Biochemist: The target is a DUF2493 domain-containing protein from Clostridia: MRLAVIGSRRLYVRDLGPYLPDNVTEIVSGGAKGIDGCAGEYARRNGIPLTEFLPDYRRYGKGAPFKRDLQIIDYADELLAFWDGHSRGTDFVIRQARLKKKKITVIRMDATP

The starting design is an 86-residue minibinder: QSLVQRILQLTREILSGSYAKDAMYQELYQIQEEFAEEGPNDPELAELFEELYIFLMAILDDDDDDDDEEGDEELRRLYRRMRRFA

Computed backbone of the complex, before any changes:
Amino acid sequence: MRLAVIGSRRLYVRDLGPYLPDNVTEIVSGGAKGIDGCAGEYARRNGIPLTEFLPDYRRYGKGAPFKRDLQIIDYADELLAFWDGHSRGTDFVIRQARLKKKKITVIRMDATP
Amino acid sequence: QSLVQRILQLTREILSGSYAKDAMYQELYQIQEEFAEEGPNDPELAELFEELYIFLMAILDDDDDDDDEEGDEELRRLYRRMRRFA
């Protein structure tokens, strides 16, 4: 299944392996720093296909990162979110995924110094 | 008050520059939740609502943008488009 890995740009996870559900065939991310970077590195290291959704600022202006997140939610079968408890962007994804009845697992953690 | 009227009111409050971000953020989430559950199946309205919603989220999330004339003008354009559905 297609797993979206999203999270606060200030968070880092050394190894995503322990958090992943079974049967992941594709990793989906936003192409940003932080957790998105961790997802990309994990996918490359493990030979898992990676699909990145990048913001389209020309079309959506300031709303582009939020639109990109909606596109990720629609594309993925399941989501894994790493949230510092404060990021509005990650909060948005969690709320939208739940409204669309997508399975989402939320890992609360502190930002890396 | 209809969902369209509510998001238009929120937009006016943000354009006025006199608003509490946390209160606006919570109201915006409530409006979106109600639209997802009860909103019309008009694709044009749904797309415009989403466009305005994500732009408002971006404005509220921007801690460093105290005076953004380009952002305000874009917000006024979205407001005018949404008014056609009011």

Where do they meet?

Structural biologist: Mainly, binder helices 2 and 3 cover the target's Phe66 and Phe92, a hydrophobic patch bordered by its positively charged Lys62, Lys67, Arg88 and Arg95. All structures and binding outcomes here are computed, not measured.

Biochemist: Each round is compared with the parent, the best design so far. Does Tyr29→Asp/Ile54→Leu/Gly71→Tyr make a weaker binder?

Structural biologist: Not weaker, just about equivalent in the prediction, so the parent stays. Asp29 keeps tyrosine's contact with target Arg95 and adds a salt bridge. Leu54 trades target Gly63 for Leu70 and Phe92. Tyr71 reaches target Lys62, which loses its salt bridge to binder Asp68. Gains and losses may cancel.

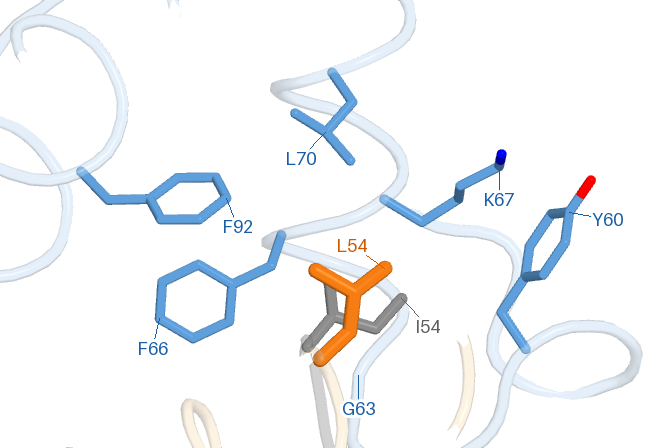
Ile54→Leu, with the old side chain gray, the new one orange, and target residues including Phe66, Leu70 and Phe92 blue. Dashes in these pictures mark polar contacts in a single prediction; a bond that most other predictions lack is treated as absent in the text.

Biochemist: Does Glu50→Asp/Phe55→Leu lose or gain affinity?

Structural biologist: It loses predicted affinity. Glu50 pairs with target Lys67 and rests against Leu70; aspartate, one carbon shorter, holds neither. Leu55 only grazes target Lys62, where phenylalanine packs. Both replacements may lack the reach.

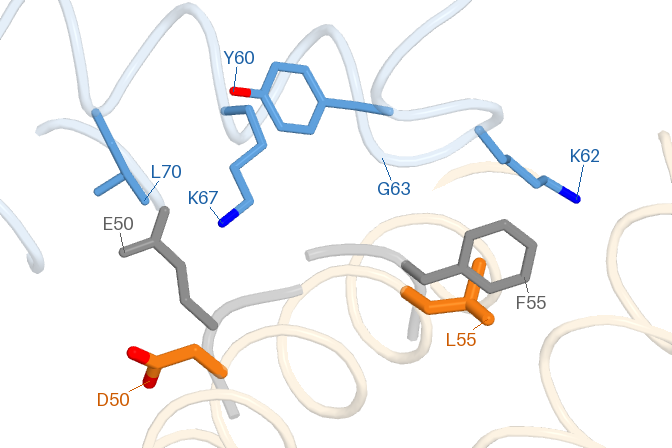
Glu50→Asp/Phe55→Leu beside target Lys62, Lys67 and Leu70.

Biochemist: Does Glu50→Lys/Ile54→Phe/Met57→Gln reduce binding?

Structural biologist: Yes, predicted binding falls sharply, and no reliable complex emerges. Plausibly Lys50 repels target Lys67, Phe54 crowds target Gly63, and polar Gln57 suits the target's phenylalanines less than methionine does.

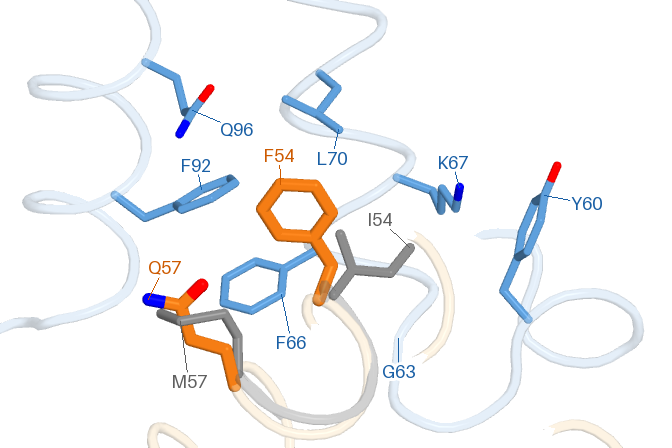
Ile54→Phe/Met57→Gln near target Gly63, Phe66 and Phe92.

Biochemist: How does Glu47→Arg/Met57→Leu affect the favourability of binding?

Structural biologist: It goes down in the model. Glu47 only brushes target Arg59, and Arg47 finds no lasting partner. Leu57 touches target Phe66 and Phe92 just as methionine does, so the contacts explain little; charge repulsion or a poorer fit of the branched leucine might contribute.

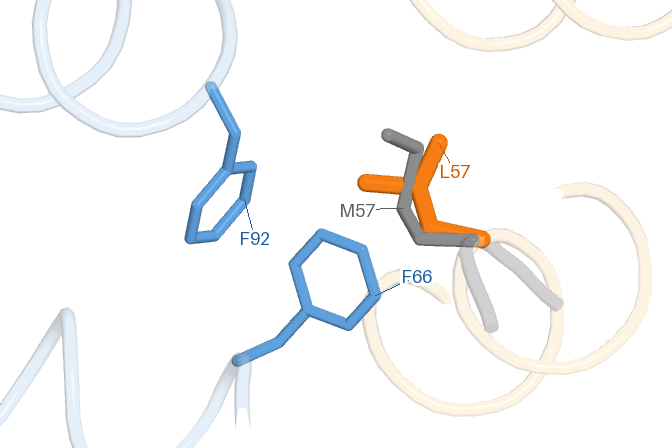
Met57→Leu with target Phe66 and Phe92.

Biochemist: Does Asp65→Tyr/Asp68→Trp damage the interface?

Structural biologist: Yes, binding is expected to suffer. In this binder loop, position 65 stays clear of the target, while Trp68 replaces a salt bridge to target Lys62 with packing. That lysine may prefer an acidic partner here.

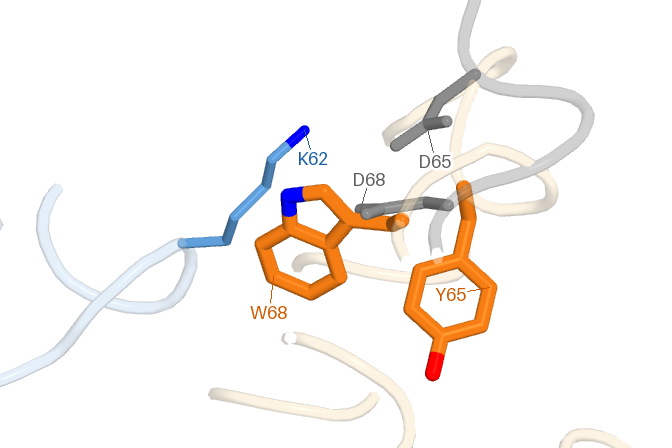
Asp65→Tyr/Asp68→Trp with target Lys62.

Biochemist: Give me a call on Ile54→Val/Asp72→Asn: keep, cut, or indifferent?

Structural biologist: Keep; predicted binding improves, and this becomes the parent. Val54 retains isoleucine's contacts with target Gly63, Phe66 and Lys67 and adds Leu70, while binder Glu51 meets target Tyr60. The smaller side chain may seat the helix better. Position 72 has no lasting contact either way, but its contribution cannot be separated.

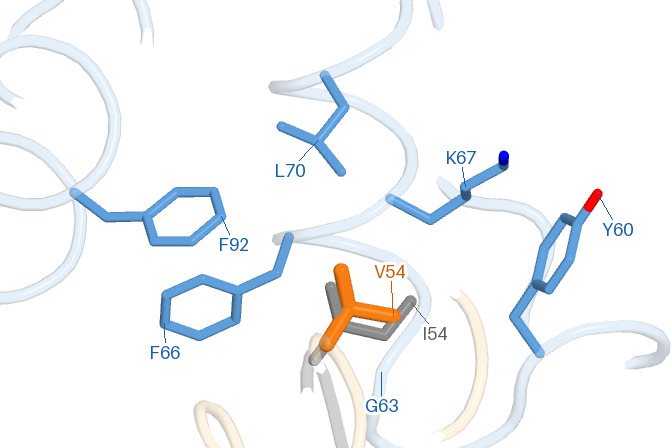
Ile54→Val among target Gly63, Phe66, Lys67 and Leu70.

Biochemist: Is Gln32→Leu/Phe55→Gly a weaker binder?

Structural biologist: Yes, much weaker by prediction. Leucine cannot make Gln32's hydrogen bond to target Gln96, and glycine removes the ring lying against target Lys62. Glycine may also loosen helix 3, whose contacts with target Arg59 and Tyr60 disappear.

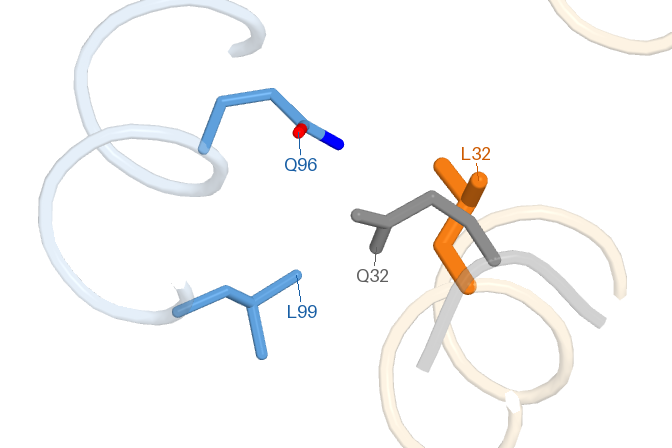
Gln32→Leu near target Gln96 and Leu99.

Biochemist: Is affinity lost or gained with Glu47→Gln/Ala58→Ile/Asp68→Asn?

Structural biologist: Much of the computed affinity is lost, and the binder's placement becomes uncertain. In the parent, Glu47 and Asp68 form salt bridges with target Arg59 and Lys62, which neutral amides cannot do. Ala58 nestles against target Lys62 and Phe66, where isoleucine may not fit.

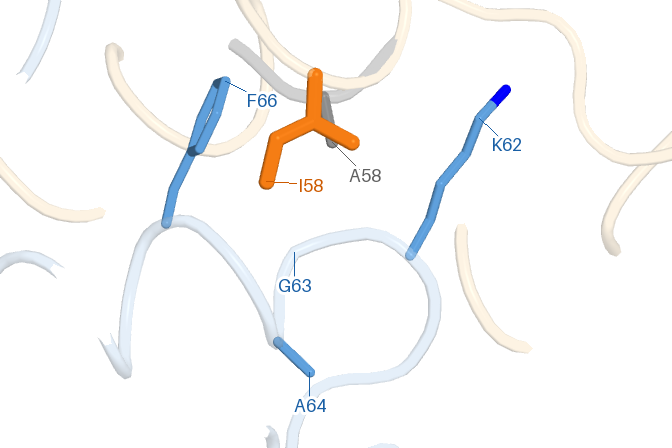
Ala58→Ile beside target Lys62, Gly63 and Phe66.

Biochemist: Does Tyr25→Arg/Glu51→Met/Tyr53→Phe reduce binding?

Structural biologist: No, it greatly increases predicted binding, and all three changes enter the parent. Phe53 gives up tyrosine's hydrogen bond to target Gln96 but lies against it and still covers target Phe92. Binder Tyr29 now reaches that ring too, binder Gln32 meets target Leu99, and binder Asp61 gains a backbone hydrogen bond with target Arg88.

Removing the hydroxyl may let the helices settle more snugly, though no change is isolated. The other two look unhelpful locally: Met51 loses target Tyr60, and Arg25 replaces packing and a hydrogen bond to target Arg88 with a nearby like charge.

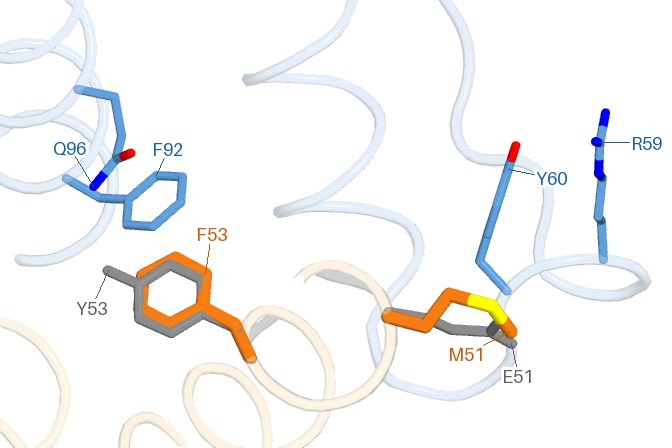
Glu51→Met/Tyr53→Phe with target Tyr60, Phe92 and Gln96.

Biochemist: What does Arg25→Gly/Gln26→Asn do to the favourability of binding?

Structural biologist: It is predicted to drop. The like charge beside target Arg88 goes, but so does that residue's backbone hydrogen bond with binder Asp61, along with Gln26's faint touch on target Arg95. Glycine and asparagine are poor helix formers and may destabilize helix 2.

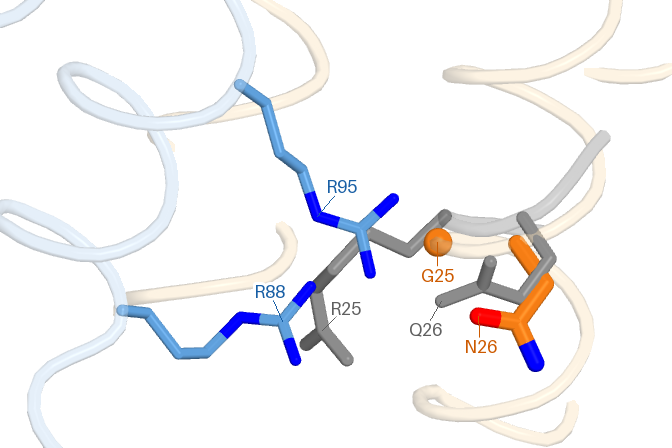
Arg25→Gly/Gln26→Asn near target Arg88 and Arg95.

Biochemist: Does Gln32→Ser/Ala58→Tyr harm the interface?

Structural biologist: Yes, modelled binding suffers badly. Ser32 seems too short to keep glutamine's hydrogen bond to target Gln96 or its hold on Leu99. Tyr58 still meets target Lys62 and Phe66, but binder Asp62 loses its salt bridge to that lysine, perhaps through crowding.

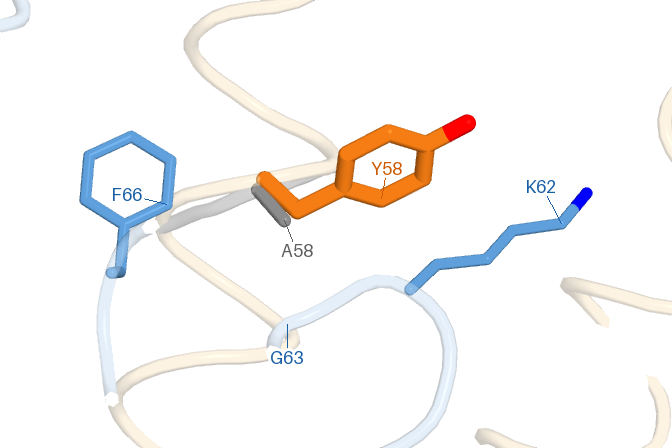
Ala58→Tyr beside target Lys62, Gly63 and Phe66.

Biochemist: Keep, cut, or indifferent on Thr11→Ser/Tyr29→Phe/Leu56→Ile?

Structural biologist: Cut; predicted binding worsens, and the contacts don't show why. Phe29 keeps tyrosine's packing against target Phe92 and Arg95, while positions 11 and 56 stay out of the interface. The missing hydroxyl or the binder's internal packing could matter.

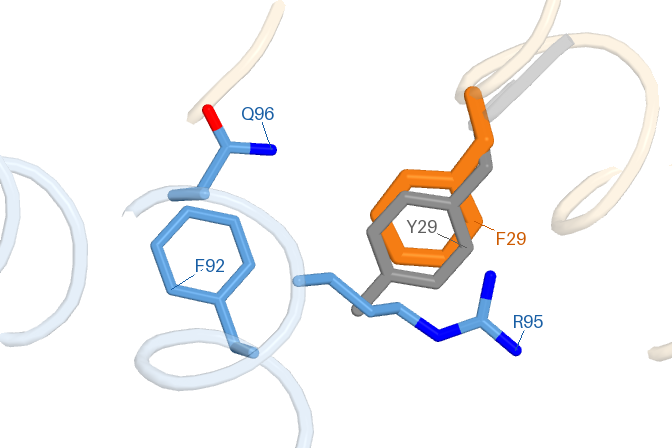
Tyr29→Phe near target Phe92, Arg95 and Gln96.

Biochemist: Does Ala58→Tyr/Asp63→Gln weaken the binder?

Structural biologist: Yes, it is predicted to be far weaker. Tyr58 again keeps alanine's neighbours while the bridge from binder Asp62 to target Lys62 breaks. Target Arg88 also loses its salt bridge to binder Asp63 and its backbone hydrogen bond with binder Asp61. Bulk at 58 is a recurring suspect, though the lost charge may count too.

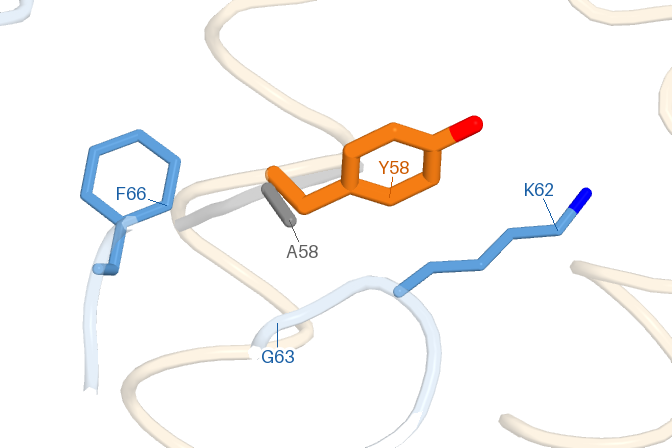
Ala58→Tyr with target Lys62, Gly63 and Phe66.

Biochemist: Does Gln32→Arg/Phe53→Leu gain affinity or lose it?

Structural biologist: It loses heavily in the prediction, leaving no trustworthy arrangement to inspect. Arginine replaces the hydrogen-bonding partner of target Gln96 and could bring positive charge near target Arg95. Leucine may cover target Phe92 less well than an aromatic ring.

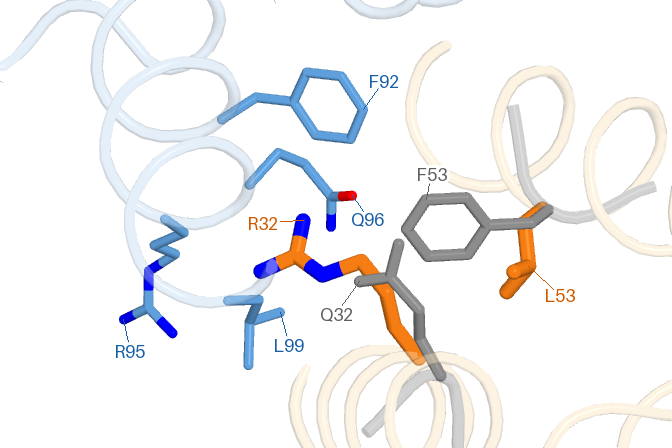
Gln32→Arg/Phe53→Leu near target Phe92, Arg95, Gln96 and Leu99.

Biochemist: Is binding reduced by Glu33→Lys/Val54→Ser/Asp61→Ser?

Structural biologist: Yes, computed binding drops steeply. Lys33 leans on target Leu99, which glutamate only skims. Ser54 keeps valine's neighbours but offers a polar hydroxyl to target Phe66. Ser61 merely rests against target Arg88, without aspartate's salt bridge, backbone hydrogen bond or contact with target Phe66. The serines seem the likelier cause.

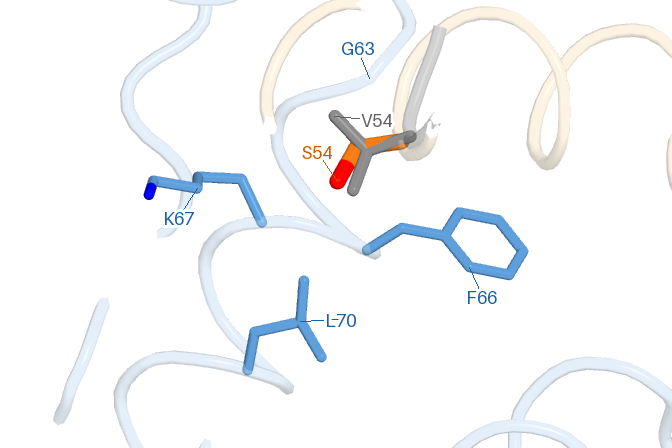
Val54→Ser among target Gly63, Phe66, Lys67 and Leu70.

Biochemist: How does the favourability of binding respond to Gln26→Tyr/Tyr29→Arg/Ala58→Leu?

Structural biologist: It falls a long way in the model, and the binder cannot be placed confidently. Gln26 is peripheral in the parent, but Arg29 swaps a ring lying on target Phe92 and Arg95 for a potentially repulsive charge. Leu58 may overfill alanine's space.

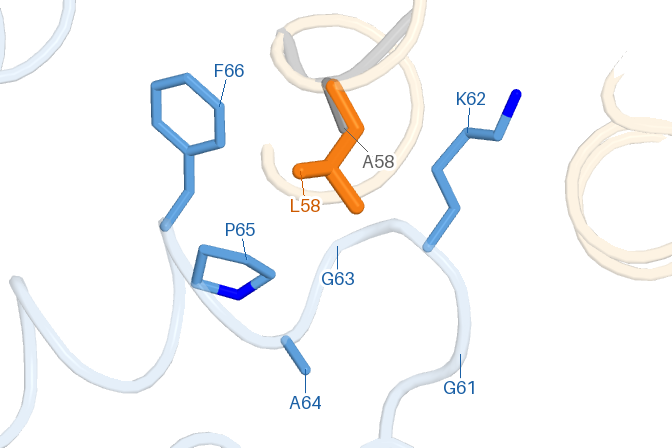
Ala58→Leu, laid onto the parent's pose, beside target Lys62, Gly63 and Phe66.

Biochemist: Does Glu50→Asp/Val54→Ile damage the interface?

Structural biologist: Yes, predicted binding suffers. Asp50 again loses target Lys67 and Leu70, probably for lack of length. Ile54 keeps valine's contacts and adds target Tyr60, although it undoes part of an earlier favourable pair.

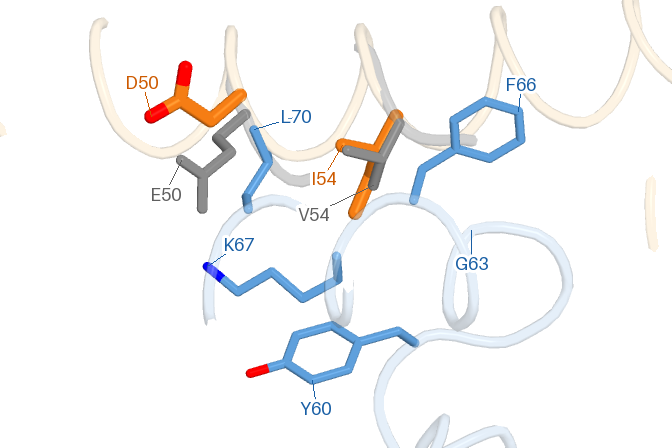
Glu50→Asp/Val54→Ile with target Tyr60, Phe66, Lys67 and Leu70.

Biochemist: Which design comes out best?

Structural biologist: The one carrying Tyr25→Arg/Glu51→Met/Tyr53→Phe/Ile54→Val/Asp72→Asn, with a confidently modelled interface and far better predicted binding than the start: QSLVQRILQLTREILSGSYAKDAMRQELYQIQEEFAEEGPNDPELAELFEMLFVFLMAILDDDDDDDDEEGNEELRRLYRRMRRFA

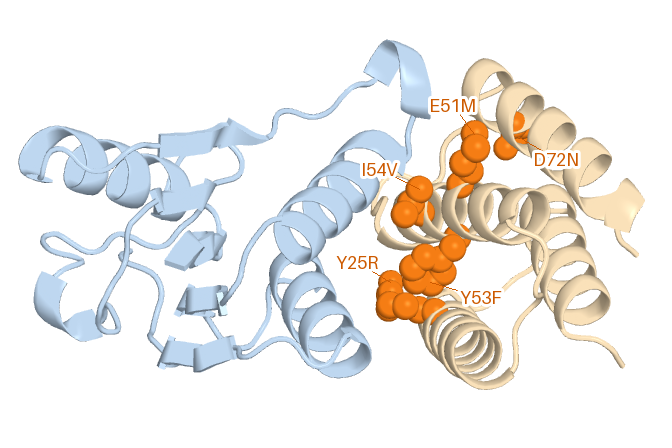
The final complex, with the target pale blue, the binder pale orange and side chains differing from the start as orange spheres.

Biochemist: What does this target want from a binder?

Structural biologist: Since the changes come in groups, preferences at single positions are inferences. The predictions favor a close-fitting hydrophobic centre over target Phe66 and Phe92: aromatic rings at binder positions 29 and 53, compact Val54, flexible Met57 and small Ala58, with Phe55 against target Lys62.

Around it, they favor binder Gln32 hydrogen-bonding to target Gln96, and acids facing the positive rim: binder Glu50 for target Lys67, binder Asp61 and Asp63 for target Arg88, and binder Asp62 and Asp68 for target Lys62. They argue against enlarging the binder's Ala58, shortening Glu50, replacing Gln32, putting polar groups in the centre or removing those acidic charges.